The target is an MmcQ/YjbR family DNA-binding protein from Bacillota.

Target sequence: MTSADWIKEAIQEKAGVEMDFKLEWDAFRFLLFHKMFAMLGYNKEREPILTLKLPPEEGAWYREEYDFITEGYYMNKVHWISIRYEETDQQLLAELMDKSYEHFLRTLTKKQQQQIYELQHGK

Starting minibinder sequence: SKAEIDRKVAEARRLALEEGYEDLAAASDDPLKLLELLVMLADYDENFNKSKAGRAALEIEEEIKSQ

Folding the sequences together gives this model.
């Protein structure tokens, strides 16, 4: 089954990602240039969740398709989804983490995008 | 004043509920604890930063700093 440790490793392998833990949220945050695109924590029922930013239409599709994917906990429900990740496999999670990261990259400034490109290519 | 701050935090909570942030609005009964959570989200998420609740929370934080 998918673990929190695997998720943390998988997200942190992406270029430019910073991780920190916020005690007030009881969650790990994942950031690009000081803005959050993912959180790893718990919902109100204390179920472990991964919360990701996605294009609204893609998020809506995933919520419709999978029972373990819901509206983003604490977050804007149009732009974020929450995934009960212990109820699915690593393949789907990797796909969603990739989509979230790539979506968020496109929201950065051109300068920031160039900096990420340079990290990915060893410059 | 504390009473004025509490009233303004209650309004920010109401705005958060209106804007679909139900879980966040219910995160704490303590006005100062709730304000801390709202400001933190506004600092790190542009969607919330631009929301009415986010703007209200940042205004309250600024008022507290100016005193």
């Amino acid at each position: 089954m998918t673990s929190a440790d695997w998720i943390k490793e998988a997200i942190q392998e992406k270029a430019g990602v910073e991780m920190d833990f916020k005690l007030e949220w009881d969650a790990f945050r994942f950031l690009l240039f000081h803005k959050m695109f993912a959180m790893l924590g718990y919902n109100k029922e204390r179920e472990p969740i991964l919360t990701l930013k996605l294009p609204p239409e893609e998020g809506a599709w995933y919520r419709e398709e999978y029972d373990f994917i819901t509206e983003g906990y604490y977050m804007n429900k149009v732009h974020w989804i929450s995934i009960r990740y212990e109820e699915t496999d690593q393949q789907l999670l990797a796909e969603l983490m990739d989509k979230s990261y790539e979506h968020f990259l496109r929201t950065l400034t051109k300068k920031q995008q160039q900096q990420i490109y340079e990290l990915q290519h060893g410059k | 004043s504390k009473a004025e701050i509490d009233r303004k935090v209650a309004e920010a909570r109401r705005l958060a509920l209106e804007e679909g942030y139900e879980d966040l609005a219910a995160a704490s009964d303590d006005p100062l604890k709730l304000l801390e959570l709202l400001v933190m989200l506004a600092d790190y998420d542009e969607n919330f930063n631009k929301s009415k609740a986010g703007r209200a929370a940042l205004e309250i934080e600024e008022e507290i700093k100016s005193q």

All structures and binding effects here are computed rather than measured, so they may be mistaken.

## Round 1

Problem: Binder A27, in helix 2, rests against target Y74. What does A27→Q do?

Solution: The mutation is predicted to be damaging, and the starting design remains the incumbent, or best so far. No reliable pose emerges, but the longer, polar glutamine may fit poorly beside the ring.

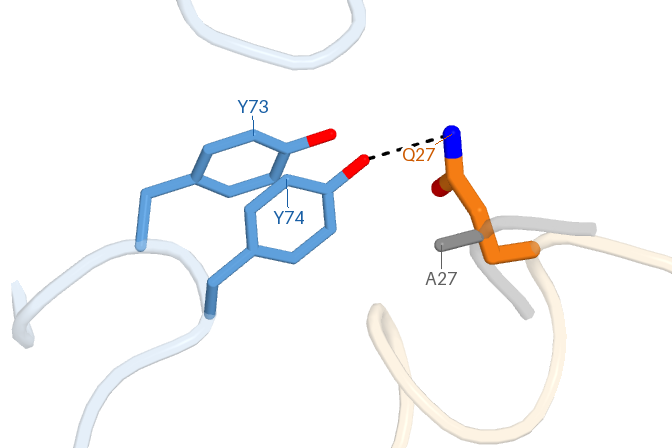
A27→Q near target Y73 and Y74, with the old side chain gray, the new one orange and target residues blue. Only one of the repeated predictions is pictured each time, with dashes for its possible hydrogen bonds; the text counts only contacts that most of the models share.

## Round 2

Problem: Binder D23, in helix 2, touches target Y73 and Y74. Binder N47, in helix 4, hydrogen-bonds to target K53 and contacts N76 and H79. How do D23→Y and N47→D fare together?

Solution: The modelled interface deteriorates, and both are dropped. The binder's placement becomes uncertain, and neither mutation can be blamed individually.

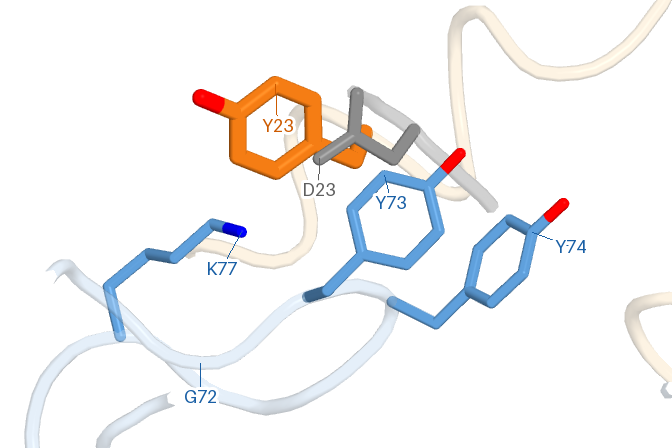
D23→Y with target G72, Y73, Y74 and K77.

## Round 3

Problem: Binder L17, in helix 1, has no steady target contact. Does L17→E matter?

Solution: It is predicted to be tolerated, without displacing the incumbent. Glutamate also makes no lasting contact, which probably explains the indifference.

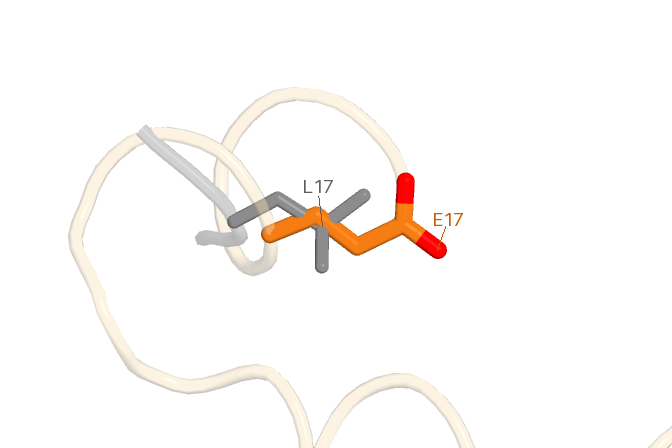
L17→E, with no target residue close enough to draw.

## Round 4

Problem: Binder M40, in helix 3, lies against target K22, E24 and W25. What follows from M40→D?

Solution: The modelled interface improves greatly, and this variant becomes the incumbent. Aspartate forms salt bridges with target K22 and R29, and both touches and hydrogen-bonds to W25. Binder L24 also gains contact with target W25. A carboxylate probably suits these basic neighbours better than neutral methionine does.

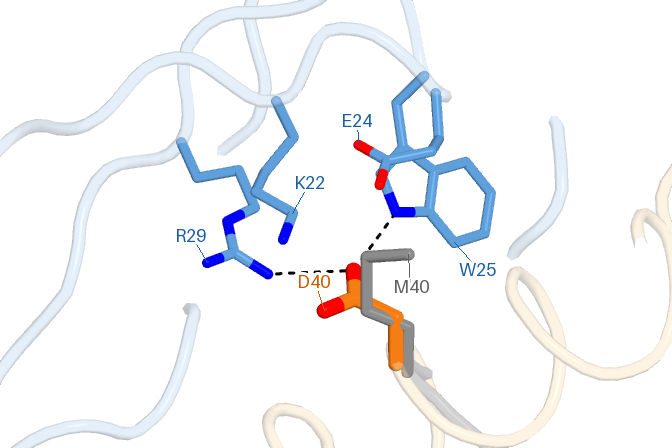
M40→D among target K22, E24, W25 and R29.

## Round 5

Problem: Binder L37, in helix 3, contacts target E24 and W25. What is the effect of L37→F?

Solution: The prediction is essentially unchanged, so leucine stays. Phenylalanine meets the same partners, suggesting room for a ring but no reward for one.

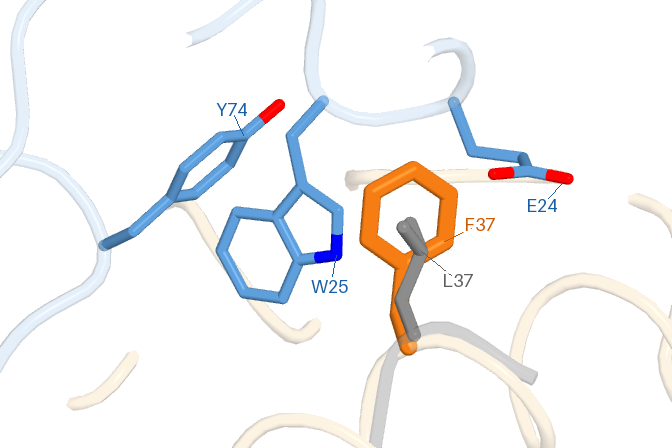
L37→F beside target E24, W25 and Y74.

## Round 6

Problem: Binder L41, in helix 3, nestles against target W25 and M75. How does L41→F fare?

Solution: It is predicted to be severely damaging and is discarded. Phenylalanine keeps both partners and adds target Y74, so the contacts alone do not explain the loss. The rigid ring may be the wrong shape for this space.

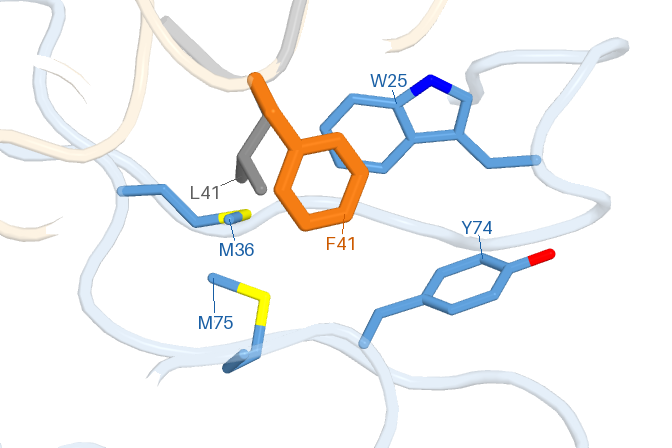
L41→F with target W25, M36, Y74 and M75.

## Round 7

Problem: Binder D23 sits against target Y73 and Y74. What happens with D23→G?

Solution: The modelled interface deteriorates sharply, and the incumbent stands. Glycine trades that packing for a backbone hydrogen bond with target Y73. Binder D40, D45 and N47 also lose packing against target W25, W80 and N76, respectively. Its flexibility may loosen helix 2 and shift the binder.

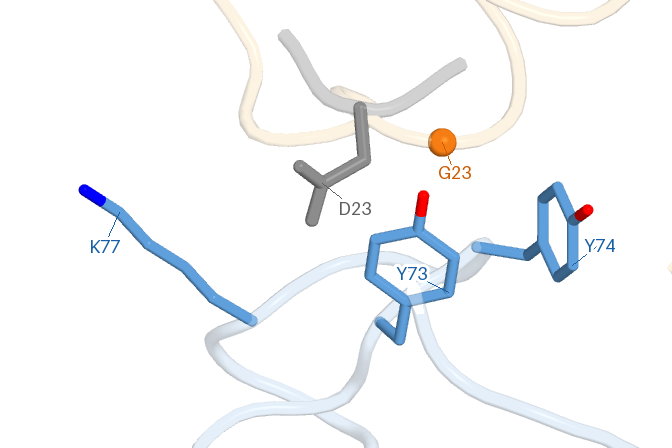
D23→G near target Y73, Y74 and K77.

## Round 8

Problem: Binder E36, in helix 3, touches the similarly charged target E24, while binder E46, in helix 4, contacts target K35. What comes of E36→A with E46→R?

Solution: The pair is predicted to be tolerated but is not adopted. Alanine has no steady target contact, and arginine still touches target K35. Relief of one repulsion might be offset by another, or both mutations may matter little.

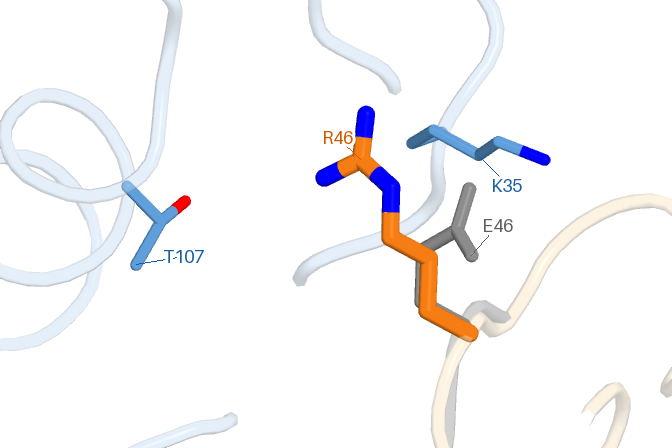
E46→R with target K35 and T107.

## Round 9

Problem: Binder L24, in helix 2, lies against target W25 and Y74. What does L24→K do?

Solution: Heavy damage is predicted, so leucine remains. There is no dependable pose to inspect, but placing a charge in this hydrophobic contact is plausibly costly.

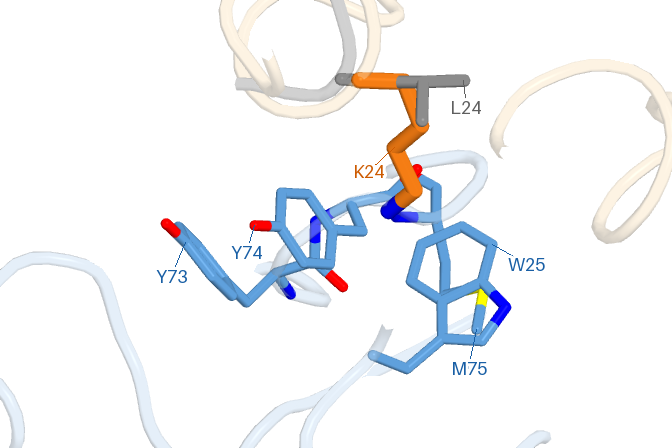
L24→K laid onto the earlier design's pose, with target W25, Y73, Y74 and M75.

## Round 10

Problem: Binder Y44, in helix 3, contacts target R29, L31 and H34, and its backbone hydrogen-bonds to that of target M36. How does Y44→V compare?

Solution: The modelled interface holds about level, and tyrosine stays. Valine touches target L31 and M36 and keeps the backbone bond, which may matter more than the ring. Binder D40 loses its bonds to target W25 and R29, now touching K22 and lying near acidic E24, while binder L24 loses contact with target W25.

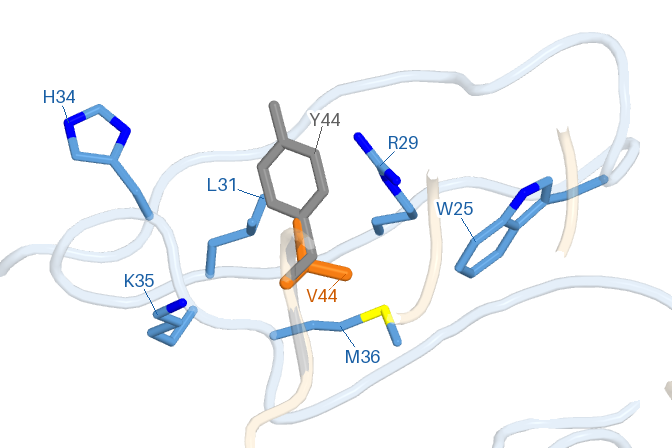
Y44→V with target W25, R29, L31, H34, K35 and M36.

## Round 11

Problem: Binder L41 touches target W25 and M75, and binder E46 touches target K35. What results from L41→Y plus E46→D?

Solution: Together they are predicted to be highly damaging, and neither is kept. No trustworthy pose is found. Round 6 makes the ring at position 41 a suspect, although its effect is not isolated here.

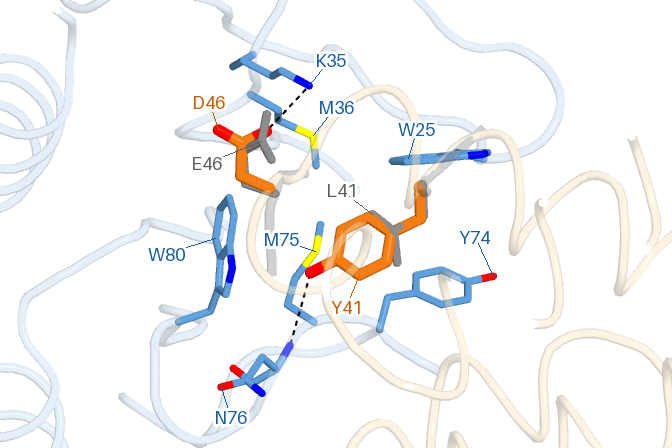
L41→Y and E46→D amid target residues including W25, K35 and M75.

## Round 12

Problem: Binder V9, in helix 1, makes no consistent target contact. What does V9→I change?

Solution: The mutation is predicted to be neutral, leaving the incumbent in place. Isoleucine is chemically similar and likewise does not engage the target.

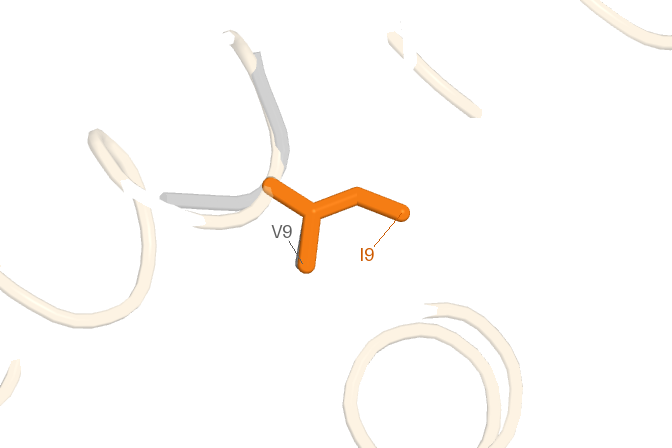
V9→I, with no target residue within drawing range.

## Round 13

Problem: Binder D45, in the loop after helix 3, forms a salt bridge with target K53 and touches W80. How does D45→E fare?

Solution: It is predicted to be advantageous and joins the incumbent. Glutamate keeps both contacts, reaches target M36 and hydrogen-bonds to W80. Binder N47 also gains a hydrogen bond to target W80, though binder D40 loses packing against target W25. The extra methylene probably lets the same charge reach more partners.

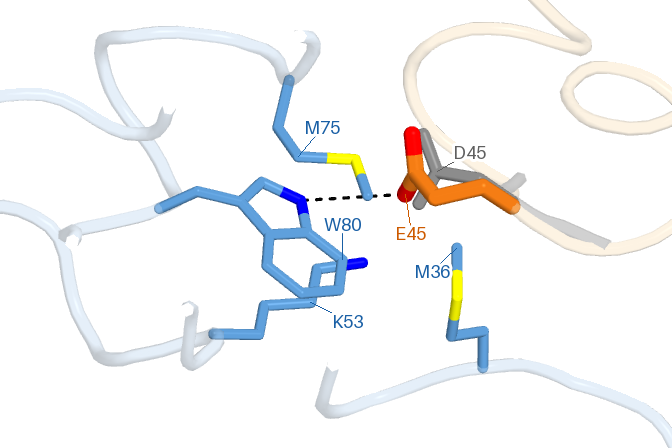
D45→E among target M36, K53, M75 and W80.

## Round 14

Problem: In binder helix 3, E36 lies near acidic target E24, and D43 lacks a steady target contact. What do E36→V and D43→V do together?

Solution: The modelled interface improves, and both are carried forward. Binder V36 only grazes target E24, binder V43 makes a backbone hydrogen bond to target K35, and binder D23 gains a salt bridge with target K77. Reduced repulsion may help, but removing the same charge in round 8 brought no net gain, and neither valine is tested alone.

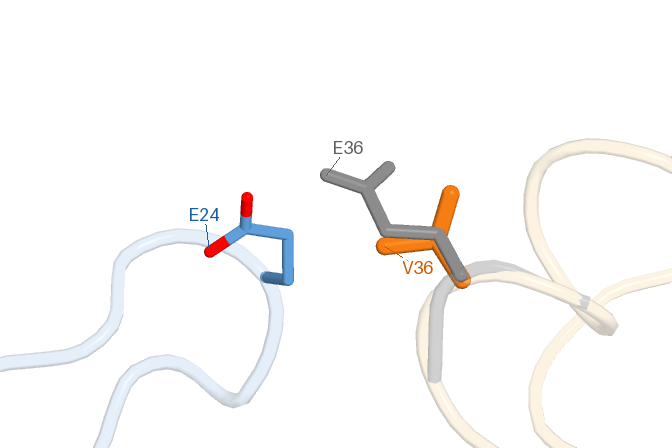
E36→V beside target E24.

## Round 15

Problem: Binder E45 contacts target M36, pairs with K53, and touches and hydrogen-bonds to W80. What follows from E45→T?

Solution: This mutation is predicted to be damaging, so glutamate stays. Threonine retains only target M36, probably being too short, as well as uncharged, to hold the others. Binder E46 also loses contact with target K35, and binder N47 its bond to target K53.

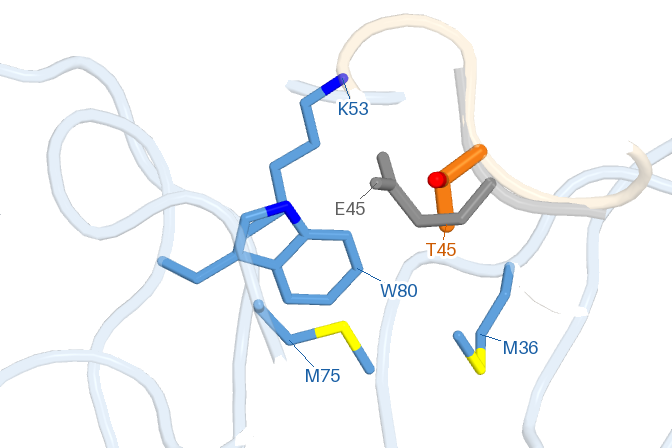
E45→T among target M36, K53, M75 and W80.

## Round 16

Problem: Binder D40 hydrogen-bonds to target W25 and forms a salt bridge with R29. What does D40→M do in the present incumbent?

Solution: The modelled interface deteriorates markedly, and aspartate is retained. Methionine rests against target K22, E24 and W25 without those polar bonds. Binder D23 loses its bridge to target K77, and binder L24 its contact with target W25. As in round 4, the site appears to prefer a carboxylate.

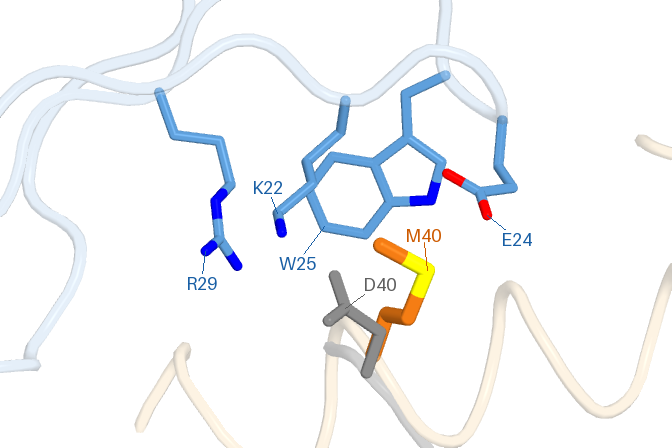
D40→M among target K22, E24, W25 and R29.

## Round 17

Problem: Binder loop residue Y21 touches target M75 and N76, hydrogen-bonding to the latter. Binder Y44 contacts target R29, L31 and M36. How do Y21→Q and Y44→L fare?

Solution: The pair is predicted to be very damaging and is rejected. Glutamine exchanges tyrosine's contacts for a hydrogen bond to the backbone of target Y74, to which binder D23 now also bonds. Leucine still touches target R29 and L31 and keeps the backbone bond to M36. Since position 44 tolerates valine, losing binder Y21 is the likelier cause, though this is unproven.

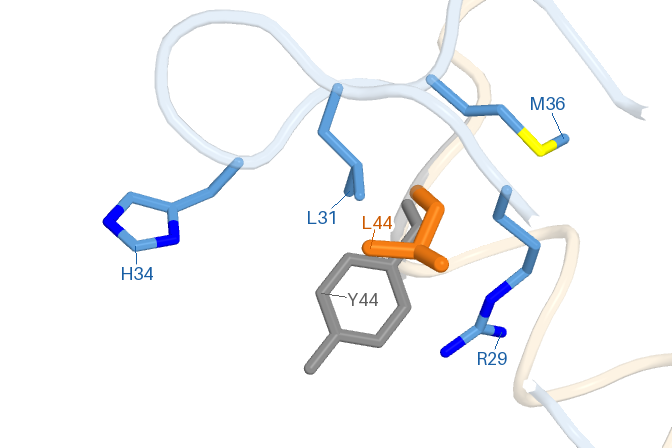
Y44→L with target R29, L31, H34 and M36.

## What the predictions favor

The best design overall comes from round 14 and carries E36→V, M40→D, D43→V and D45→E. Its interface is confidently modelled and predicted to be far better than the starting one.

Final sequence: SKAEIDRKVAEARRLALEEGYEDLAAASDDPLKLLVLLVDLAVYEENFNKSKAGRAALEIEEEIKSQ

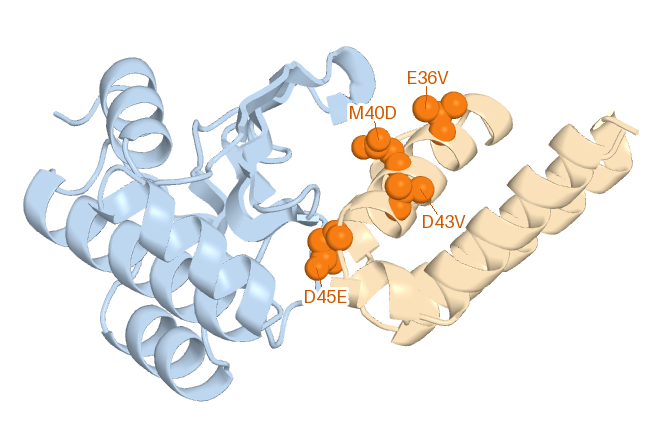
The final complex, with the target pale blue, the binder pale orange and side chains that differ from the start as orange spheres.

The predictions favor two well-placed acids on the binder: aspartate at 40, facing target R29 and W25, and glutamate at 45, reaching target K53 and W80. They also favor leucines at 24 and 41 against the hydrophobic patch of target W25, Y74 and M75, and aspartate at 23 beside target Y73, Y74 and K77. Binder Y21 and N47 seem worth keeping, as do the valines at 36 and 43, although that evidence comes from paired mutations.

Binder position 37 accepts leucine or phenylalanine, and 44 accepts tyrosine or valine with its backbone bond intact. The predictions disfavor a ring at 41, lysine at 24, glycine at 23, glutamine at 27, methionine at 40 and threonine at 45.